The target is a bacterial PIN domain nuclease.

Target sequence: MPYLFDTDTYIFLSAGNKSIKQKIDEVGDSQISLSSITVAELYFGIFQSKKVQENLKAIQKNIEKLEIFNFNKHTAKIFGRLKAHLKQKGAPIADMDLAIAAIAIHHDCILITHNTKHFEAIPELLVEDWYR

Starting minibinder sequence: MSELFEPSSSMADLFLVHYFNHLIEEAVETGDYGRYDADDLKEEVWEVVEEFGMEEMFDKELVAEYIEDFLEELEEKKEEAER

Here is the predicted structure of the unmutated complex.
């Protein structure tokens, strides 16, 4: 079962979270992916940081080794459907989170995030928290 | 096998950006701008750092700089919301 890391999960892992590292060791590195949405959020954080050049080098090295799932016409259709549904339910979700969810659904991934509450209203989405 | 994500001091910097961006987002979403104290934030951040064994990657001076930047940004967001 492939796993899609949300932005917070990548950050916690990179800062030394041992529970996430242990889970990766158990499931295998090849099972872990990022979305292009998460990559964009990481770059946003990098350009706000005090160590831009070091962070750029680190992220570029990592994304060369990871499968990156892009937002495309297929995930856009899922995004639009979910957004309309959530609007009707009165449970709007930030567009970036919804885009990540659409990518996870399209690729049959389990989304790994510490912000599980943000995603609870999304049907079809499987979510786990590897924080601890 | 999990060589992809070795912890580093540069990633500690990114962690702090992420941590405080999250607090800004929460404050804006809830409208609660007034509950942040610099000394409490230092303690809160350091508790997380210790929980994950990250003390060697984090500089207390760097954390203090991020807290100062956060408090300035929080005040700017509060002023924007009051317009």
């Amino acid at each position: 079962m492939p796993y899609l890391f949300d932005t917070d999960t990548y950050i916690f892992l990179s800062a030394g979270n041992k529970s996430i590292k242990q889970k990766i060791d158990e499931v295998g590195d090849s099972q872990i992916s990022l979305s292009s949405i998460t990559v964009a959020e990481l770059y946003f954080g990098i350009f706000q940081s005090k160590k831009v050049q070091e962070n750029l080098k680190a992220i570029q090295k990592n994304i060369e080794k990871l499968e990156i799932f892009n937002f495309n016409k297929h995930t856009a259709k899922i995004f639009g459907r979910l957004k309309a549904h959530l609007k009707q339910k009165g449970a709007p979700i930030a567009d970036m989170d919804l885009a990540i969810a659409a990518i996870a659904i399209h690729h049959d991934c389990i989304l790994i995030t510490h912000n599980t509450k943000h995603f609870e209203a999304i049907p079809e989405l499987l979510v786990e928290d590897w924080y601890r | 096998m999990s060589e992809l994500f070795e912890p580093s001091s540069s990633m500690a910097d990114l962690f702090l950006v992420h941590y405080f961006n999250h607090l800004i987002e929460e404050a804006v979403e809830t409208g609660d701008y007034g509950r942040y104290d610099a000394d409490d934030l230092k303690e809160e951040v350091w508790e997380v750092v210790e929980e994950f064994g990250m003390e060697e990657m984090f500089d207390k001076e760097l954390v203090a700089e991020y807290i100062e930047d956060f408090l300035e940004e929080l005040e700017e967001k509060k002023e924007e919301a009051e317009r």

All structures and effects on binding described here are computed estimates that have not been tested by experiment.

The first step was F5E, at a binder loop position where phenylalanine lay against L13 and L66 of the target. Predicted binding was on a par with the starting design, which remained the current lead. The glutamate only grazed target K61 and N62, and binder D13 lost hydrogen bonds to target S49 and K50, while binder F52 gained contact with target H114. The aromatic ring was apparently dispensable in this setting.

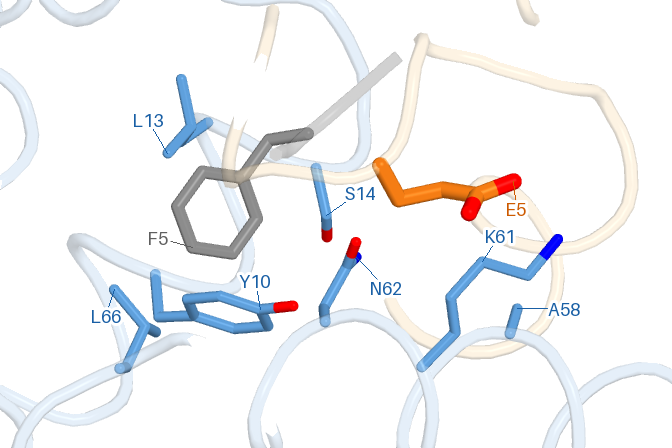
F5E near target L13, K61, N62 and L66, with the old side chain in gray, the new one in orange and target residues in blue. Only one of the repeated predictions is pictured each time, with dashes for its possible hydrogen bonds; some don't hold up in repeat predictions, and the text doesn't count them.

The next replacement, M54L, altered a loop methionine that rested on target A15 and G16. Predicted binding went down, and the methionine was kept. The leucine could not be placed reliably against the target, so any explanation is tentative, but a flexible, unbranched chain may fit this surface better than a branched one.

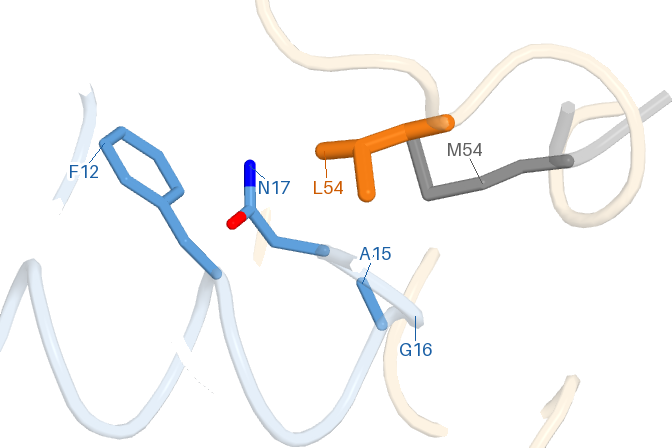
M54L beside target F12, A15, G16 and N17.

V17A shortened a side chain in the binder's first helix that touched target G45, Q48 and S49. The prediction was no change in binding, and the current lead stood. Alanine reached only S49, but binder N21 and V48 picked up contacts with target F44 and F12, respectively, which may have offset the loss.

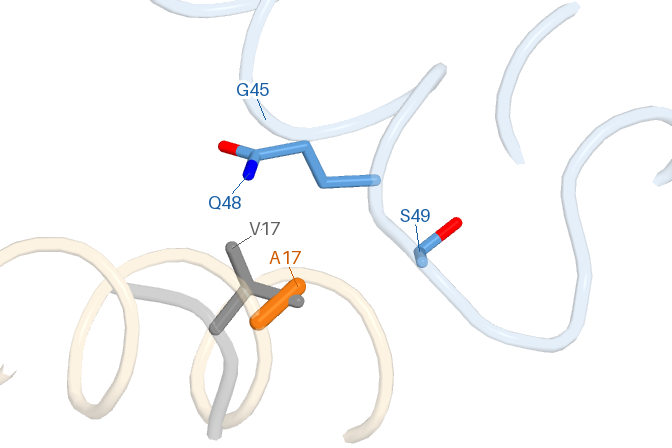
V17A facing target G45, Q48 and S49.

P7A modified the loop preceding that helix, where proline sat against target G16. Predicted affinity rose, and the variant became the current lead. Alanine merely brushed target L13 through G16, and some contacts elsewhere disappeared, so the contacts do not explain the gain. Removing proline's backbone constraint may have let the loop settle more favorably.

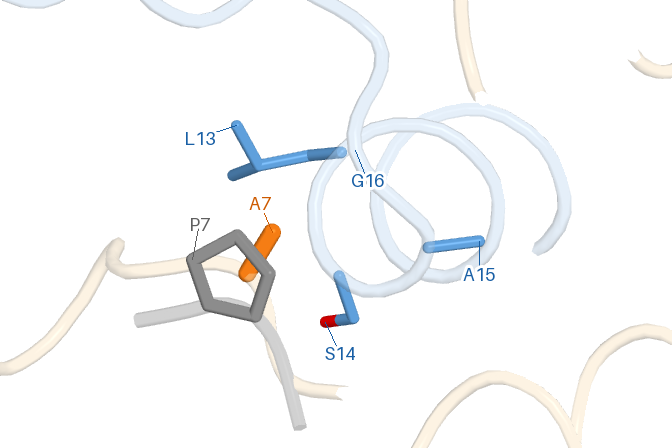
P7A alongside target L13, S14, A15 and G16.

E65P placed proline in the binder's third helix, where glutamate leaned on target K50. It left a design predicted to bind more weakly and was dropped. Proline made only marginal contact with K50, and binder M54 lost touch with target N17. Because proline lacks a backbone amide hydrogen, it probably disturbed the helix.

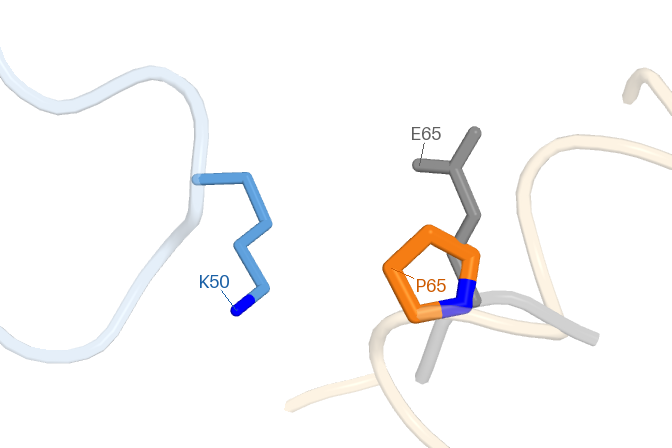
E65P next to target K50.

H18R replaced a first-helix histidine that hydrogen-bonded to target D8 and touched I11. The computed result was a gain in binding, and the variant took over as the current lead. Arginine kept the I11 contact, reached target T7 and formed salt bridges with D8 and E41. Its length and positive charge likely suited this acidic patch better than the shorter, mostly neutral histidine.

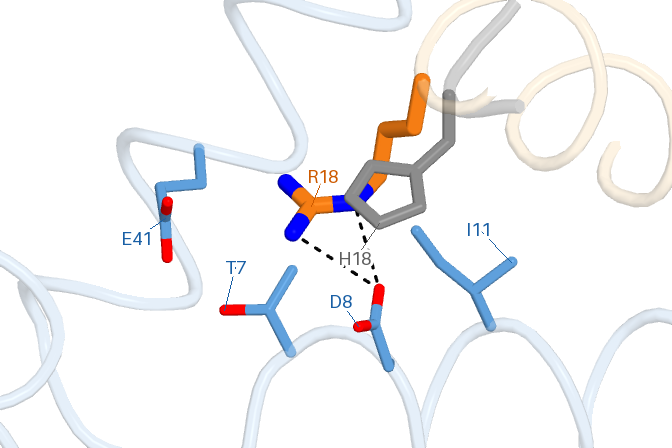
H18R among target T7, D8, I11 and E41.

M11G removed a side chain near the start of the same helix that lay against target N55, A58 and I59. Predicted binding went up, and G11 joined A7 and R18 in the current lead. Glycine itself had only glancing contact with target I11, S14 and A15. Nearby, binder S10 exchanged a backbone hydrogen bond to target N55 for a side-chain one, and binder F15 and R18 gained contact with target I11 and D8, respectively. Losing the bulk may have allowed the helix to seat better.

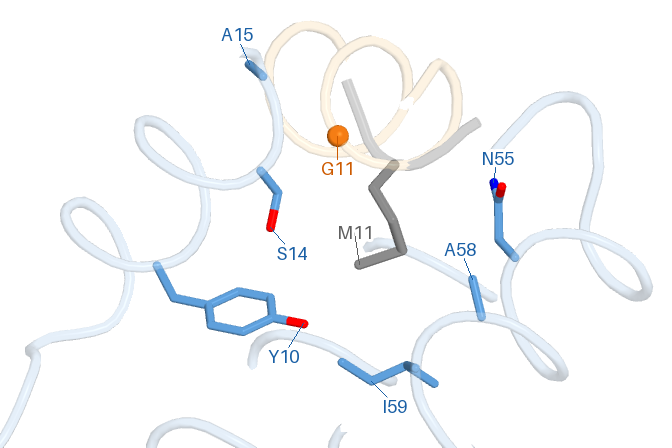
M11G with target S14, A15, N55, A58 and I59.

F52Y added a hydroxyl to a second-helix ring that nestled against target F12, H114 and Y131, while its backbone hydrogen-bonded to target N17. The prediction for binding was no change, so phenylalanine stayed. Tyrosine preserved these interactions and added a hydrogen bond to H114, whose benefit may have been cancelled by the cost of stripping water from the hydroxyl.

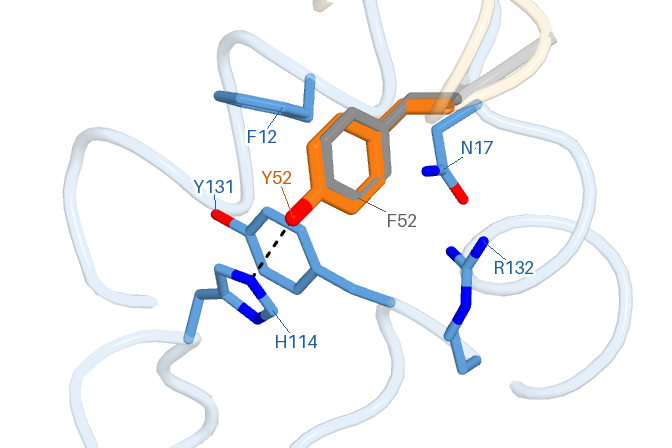
F52Y amid target F12, N17, H114 and Y131.

F15Y made the same substitution in the first helix, where the ring contacted target I11 and F12. Modeled affinity held steady, and the replacement was not retained. Tyrosine met the same residues, and binder V48 came into contact with target F12. The shared ring probably supplied what this hydrophobic patch needed.

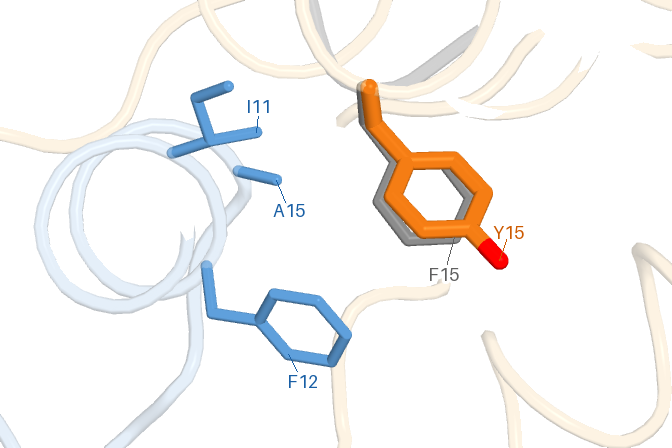
F15Y against target I11, F12 and A15.

S2T changed a serine near the binder's N-terminus that hydrogen-bonded to target D29 and, through its backbone, to target K21. It left an equally good predicted binder, and the current lead was unchanged. Threonine lost those bonds and only skimmed both residues, suggesting that they contributed little at this probably mobile chain end.

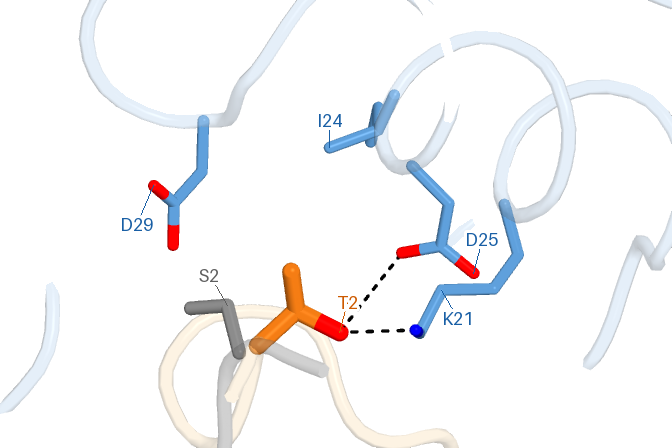
S2T near target K21 and D29.

L4H, in the same loop, replaced a leucine lying against target K65 and L66. Computed binding matched that of the current lead, which was kept. Histidine held on to K65 but not L66, so hydrophobic contact at this position seemed to matter little.

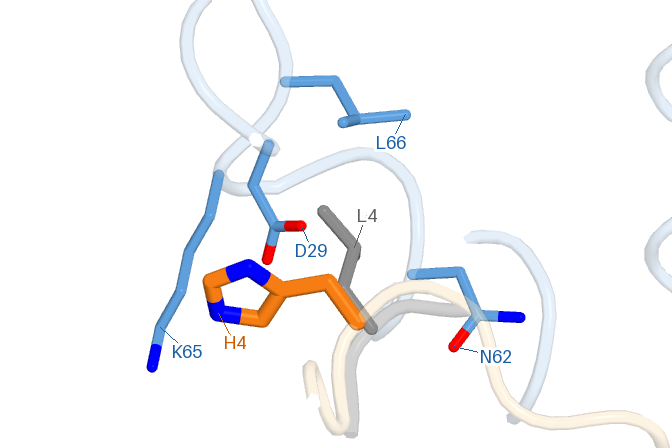
L4H beside target K65 and L66.

D13F exchanged a first-helix aspartate, hydrogen-bonded to target N55, for a large nonpolar ring. Predicted binding went down, and the aspartate was retained. Phenylalanine rested on target S49 but could not supply the bond to N55. Binder L14 and V17 also lost contact with target I46 and S49, respectively, and binder Y66 lost its hydrogen bond to the target K50 backbone. The ring probably crowded a polar site and displaced its neighbors.

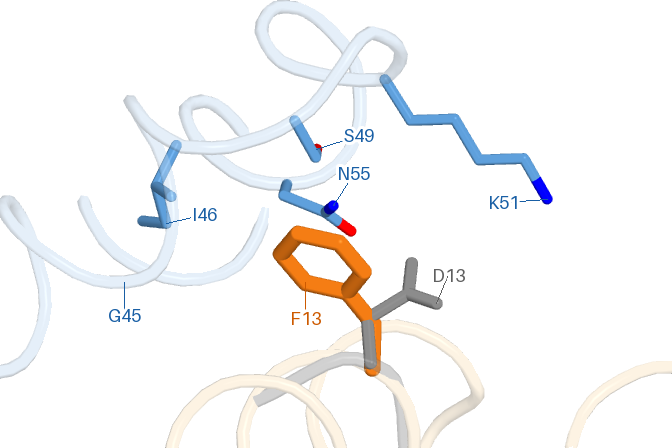
D13F with target I46, S49, K51 and N55.

E65R reversed the charge of the third-helix glutamate, which by then had only slight contact with target K50. No change in binding was predicted, and the current lead stood. Arginine lay against K50 despite bringing like charges together. The earlier loss with proline therefore more likely reflected backbone geometry than removal of the negative charge.

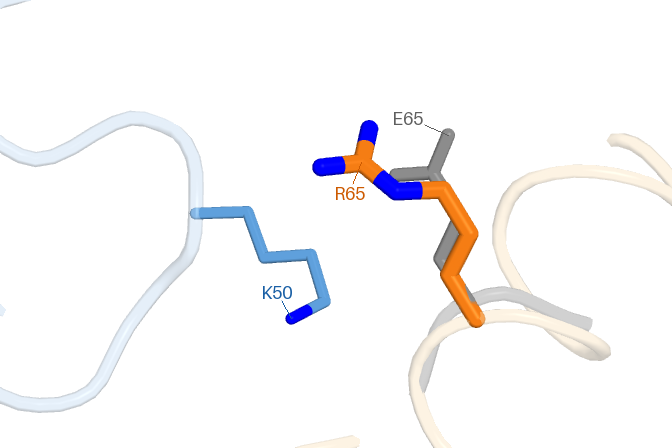
E65R next to target K50.

The following step combined H22R with F52Y. Binder H22 had only grazed target D8, while F52 retained its contacts with target F12, N17, H114 and Y131. Predicted affinity held steady, and neither replacement was carried forward. R22 formed a salt bridge with D8, and Y52 again hydrogen-bonded to H114. Since binder R18 already paired with D8, another arginine may have had little to add.

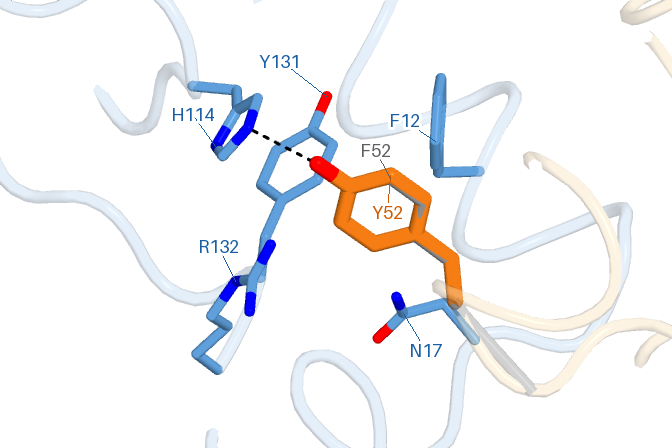
F52Y, made together with H22R, among target F12, N17, H114 and Y131.

F52Y, at that same aromatic site, was then paired with E56D, which shortened a loop glutamate that had no persistent target contact. The pair left a design expected to bind equally well, and the current lead remained. Y52 now also reached target R132, hydrogen-bonding to both it and H114, while D56 just brushed target K18. Additional polar contacts here again appeared to bring no net benefit.

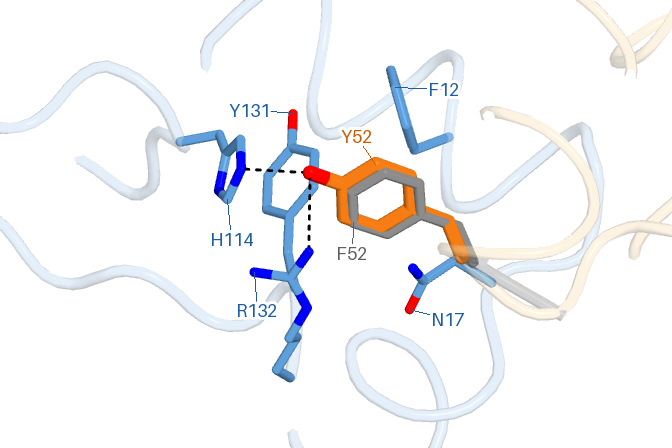
F52Y, made together with E56D, near target F12, H114, Y131 and R132.

M57Y and Y66H were introduced together. Binder M57, in a loop, touched target A15, while Y66, in the third helix, lay against target K50 and hydrogen-bonded to its backbone. The result was a predicted gain over the current lead, and both were kept. Y57 rested on target G16, and H66 stayed against K50 without the hydrogen bond. Elsewhere, binder E3 gained a salt bridge with target K61, the binder F5 backbone bonded to target N62, and binder S10 reached target K51. A broader adjustment of the fit may have been responsible, and neither replacement can be credited alone.

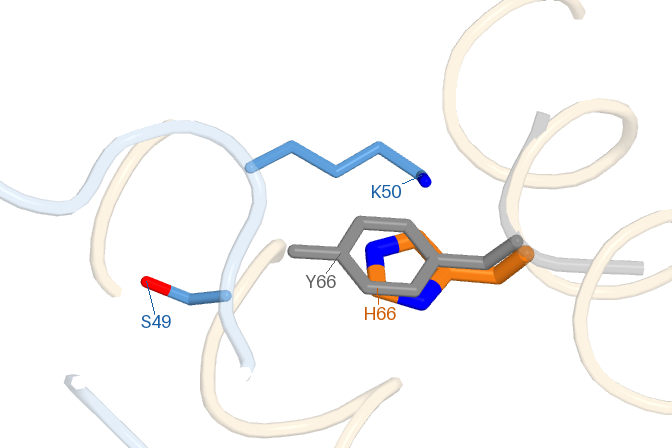
Y66H, made together with M57Y, beside target S49 and K50.

This design, carrying P7A, M11G, H18R, M57Y and Y66H, was the best overall. It was predicted to bind far better than the starting design, and its interface was modeled with confidence.

Final sequence: MSELFEASSSGADLFLVRYFNHLIEEAVETGDYGRYDADDLKEEVWEVVEEFGMEEYFDKELVAEHIEDFLEELEEKKEEAER

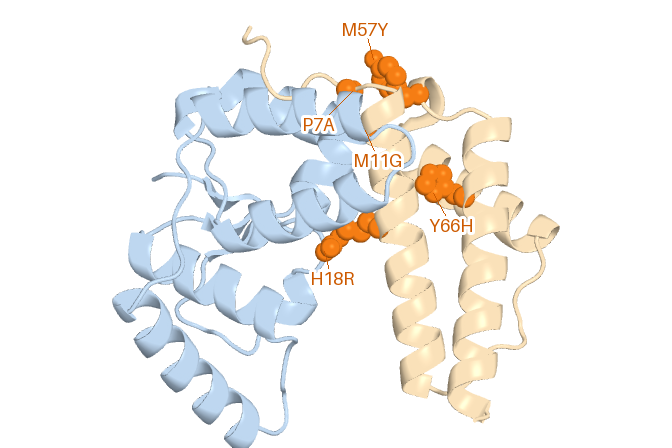
The whole final complex, with the target in pale blue, the binder in pale orange and side chains that differ from the start as orange spheres.

For this target, the predictions favor an interface built around the binder's first helix. Position 18 is best served by a long cationic side chain reaching target D8 and E41, and position 13 by a small polar one, here aspartate, bonding to target N55. Between them, binder L14 and F15 cover the hydrophobic surface around target I11, F12 and I46, although L14 was never varied. Outside that helix, the models place an aromatic ring at binder position 52, phenylalanine or tyrosine alike, against target F12, H114 and Y131, and prefer methionine at 54 beside target A15 and G16. They also favor alanine over proline at binder position 7, glycine over methionine at 11, and Y57 with H66 as a pair.

The predictions argue against a bulky nonpolar ring at binder position 13, proline at 65 and, less certainly as to cause, leucine at 54. Binder positions 2, 4, 5 and 17 tolerated the replacements tried, and extra polar contacts from positions 22 and 52 brought no predicted advantage.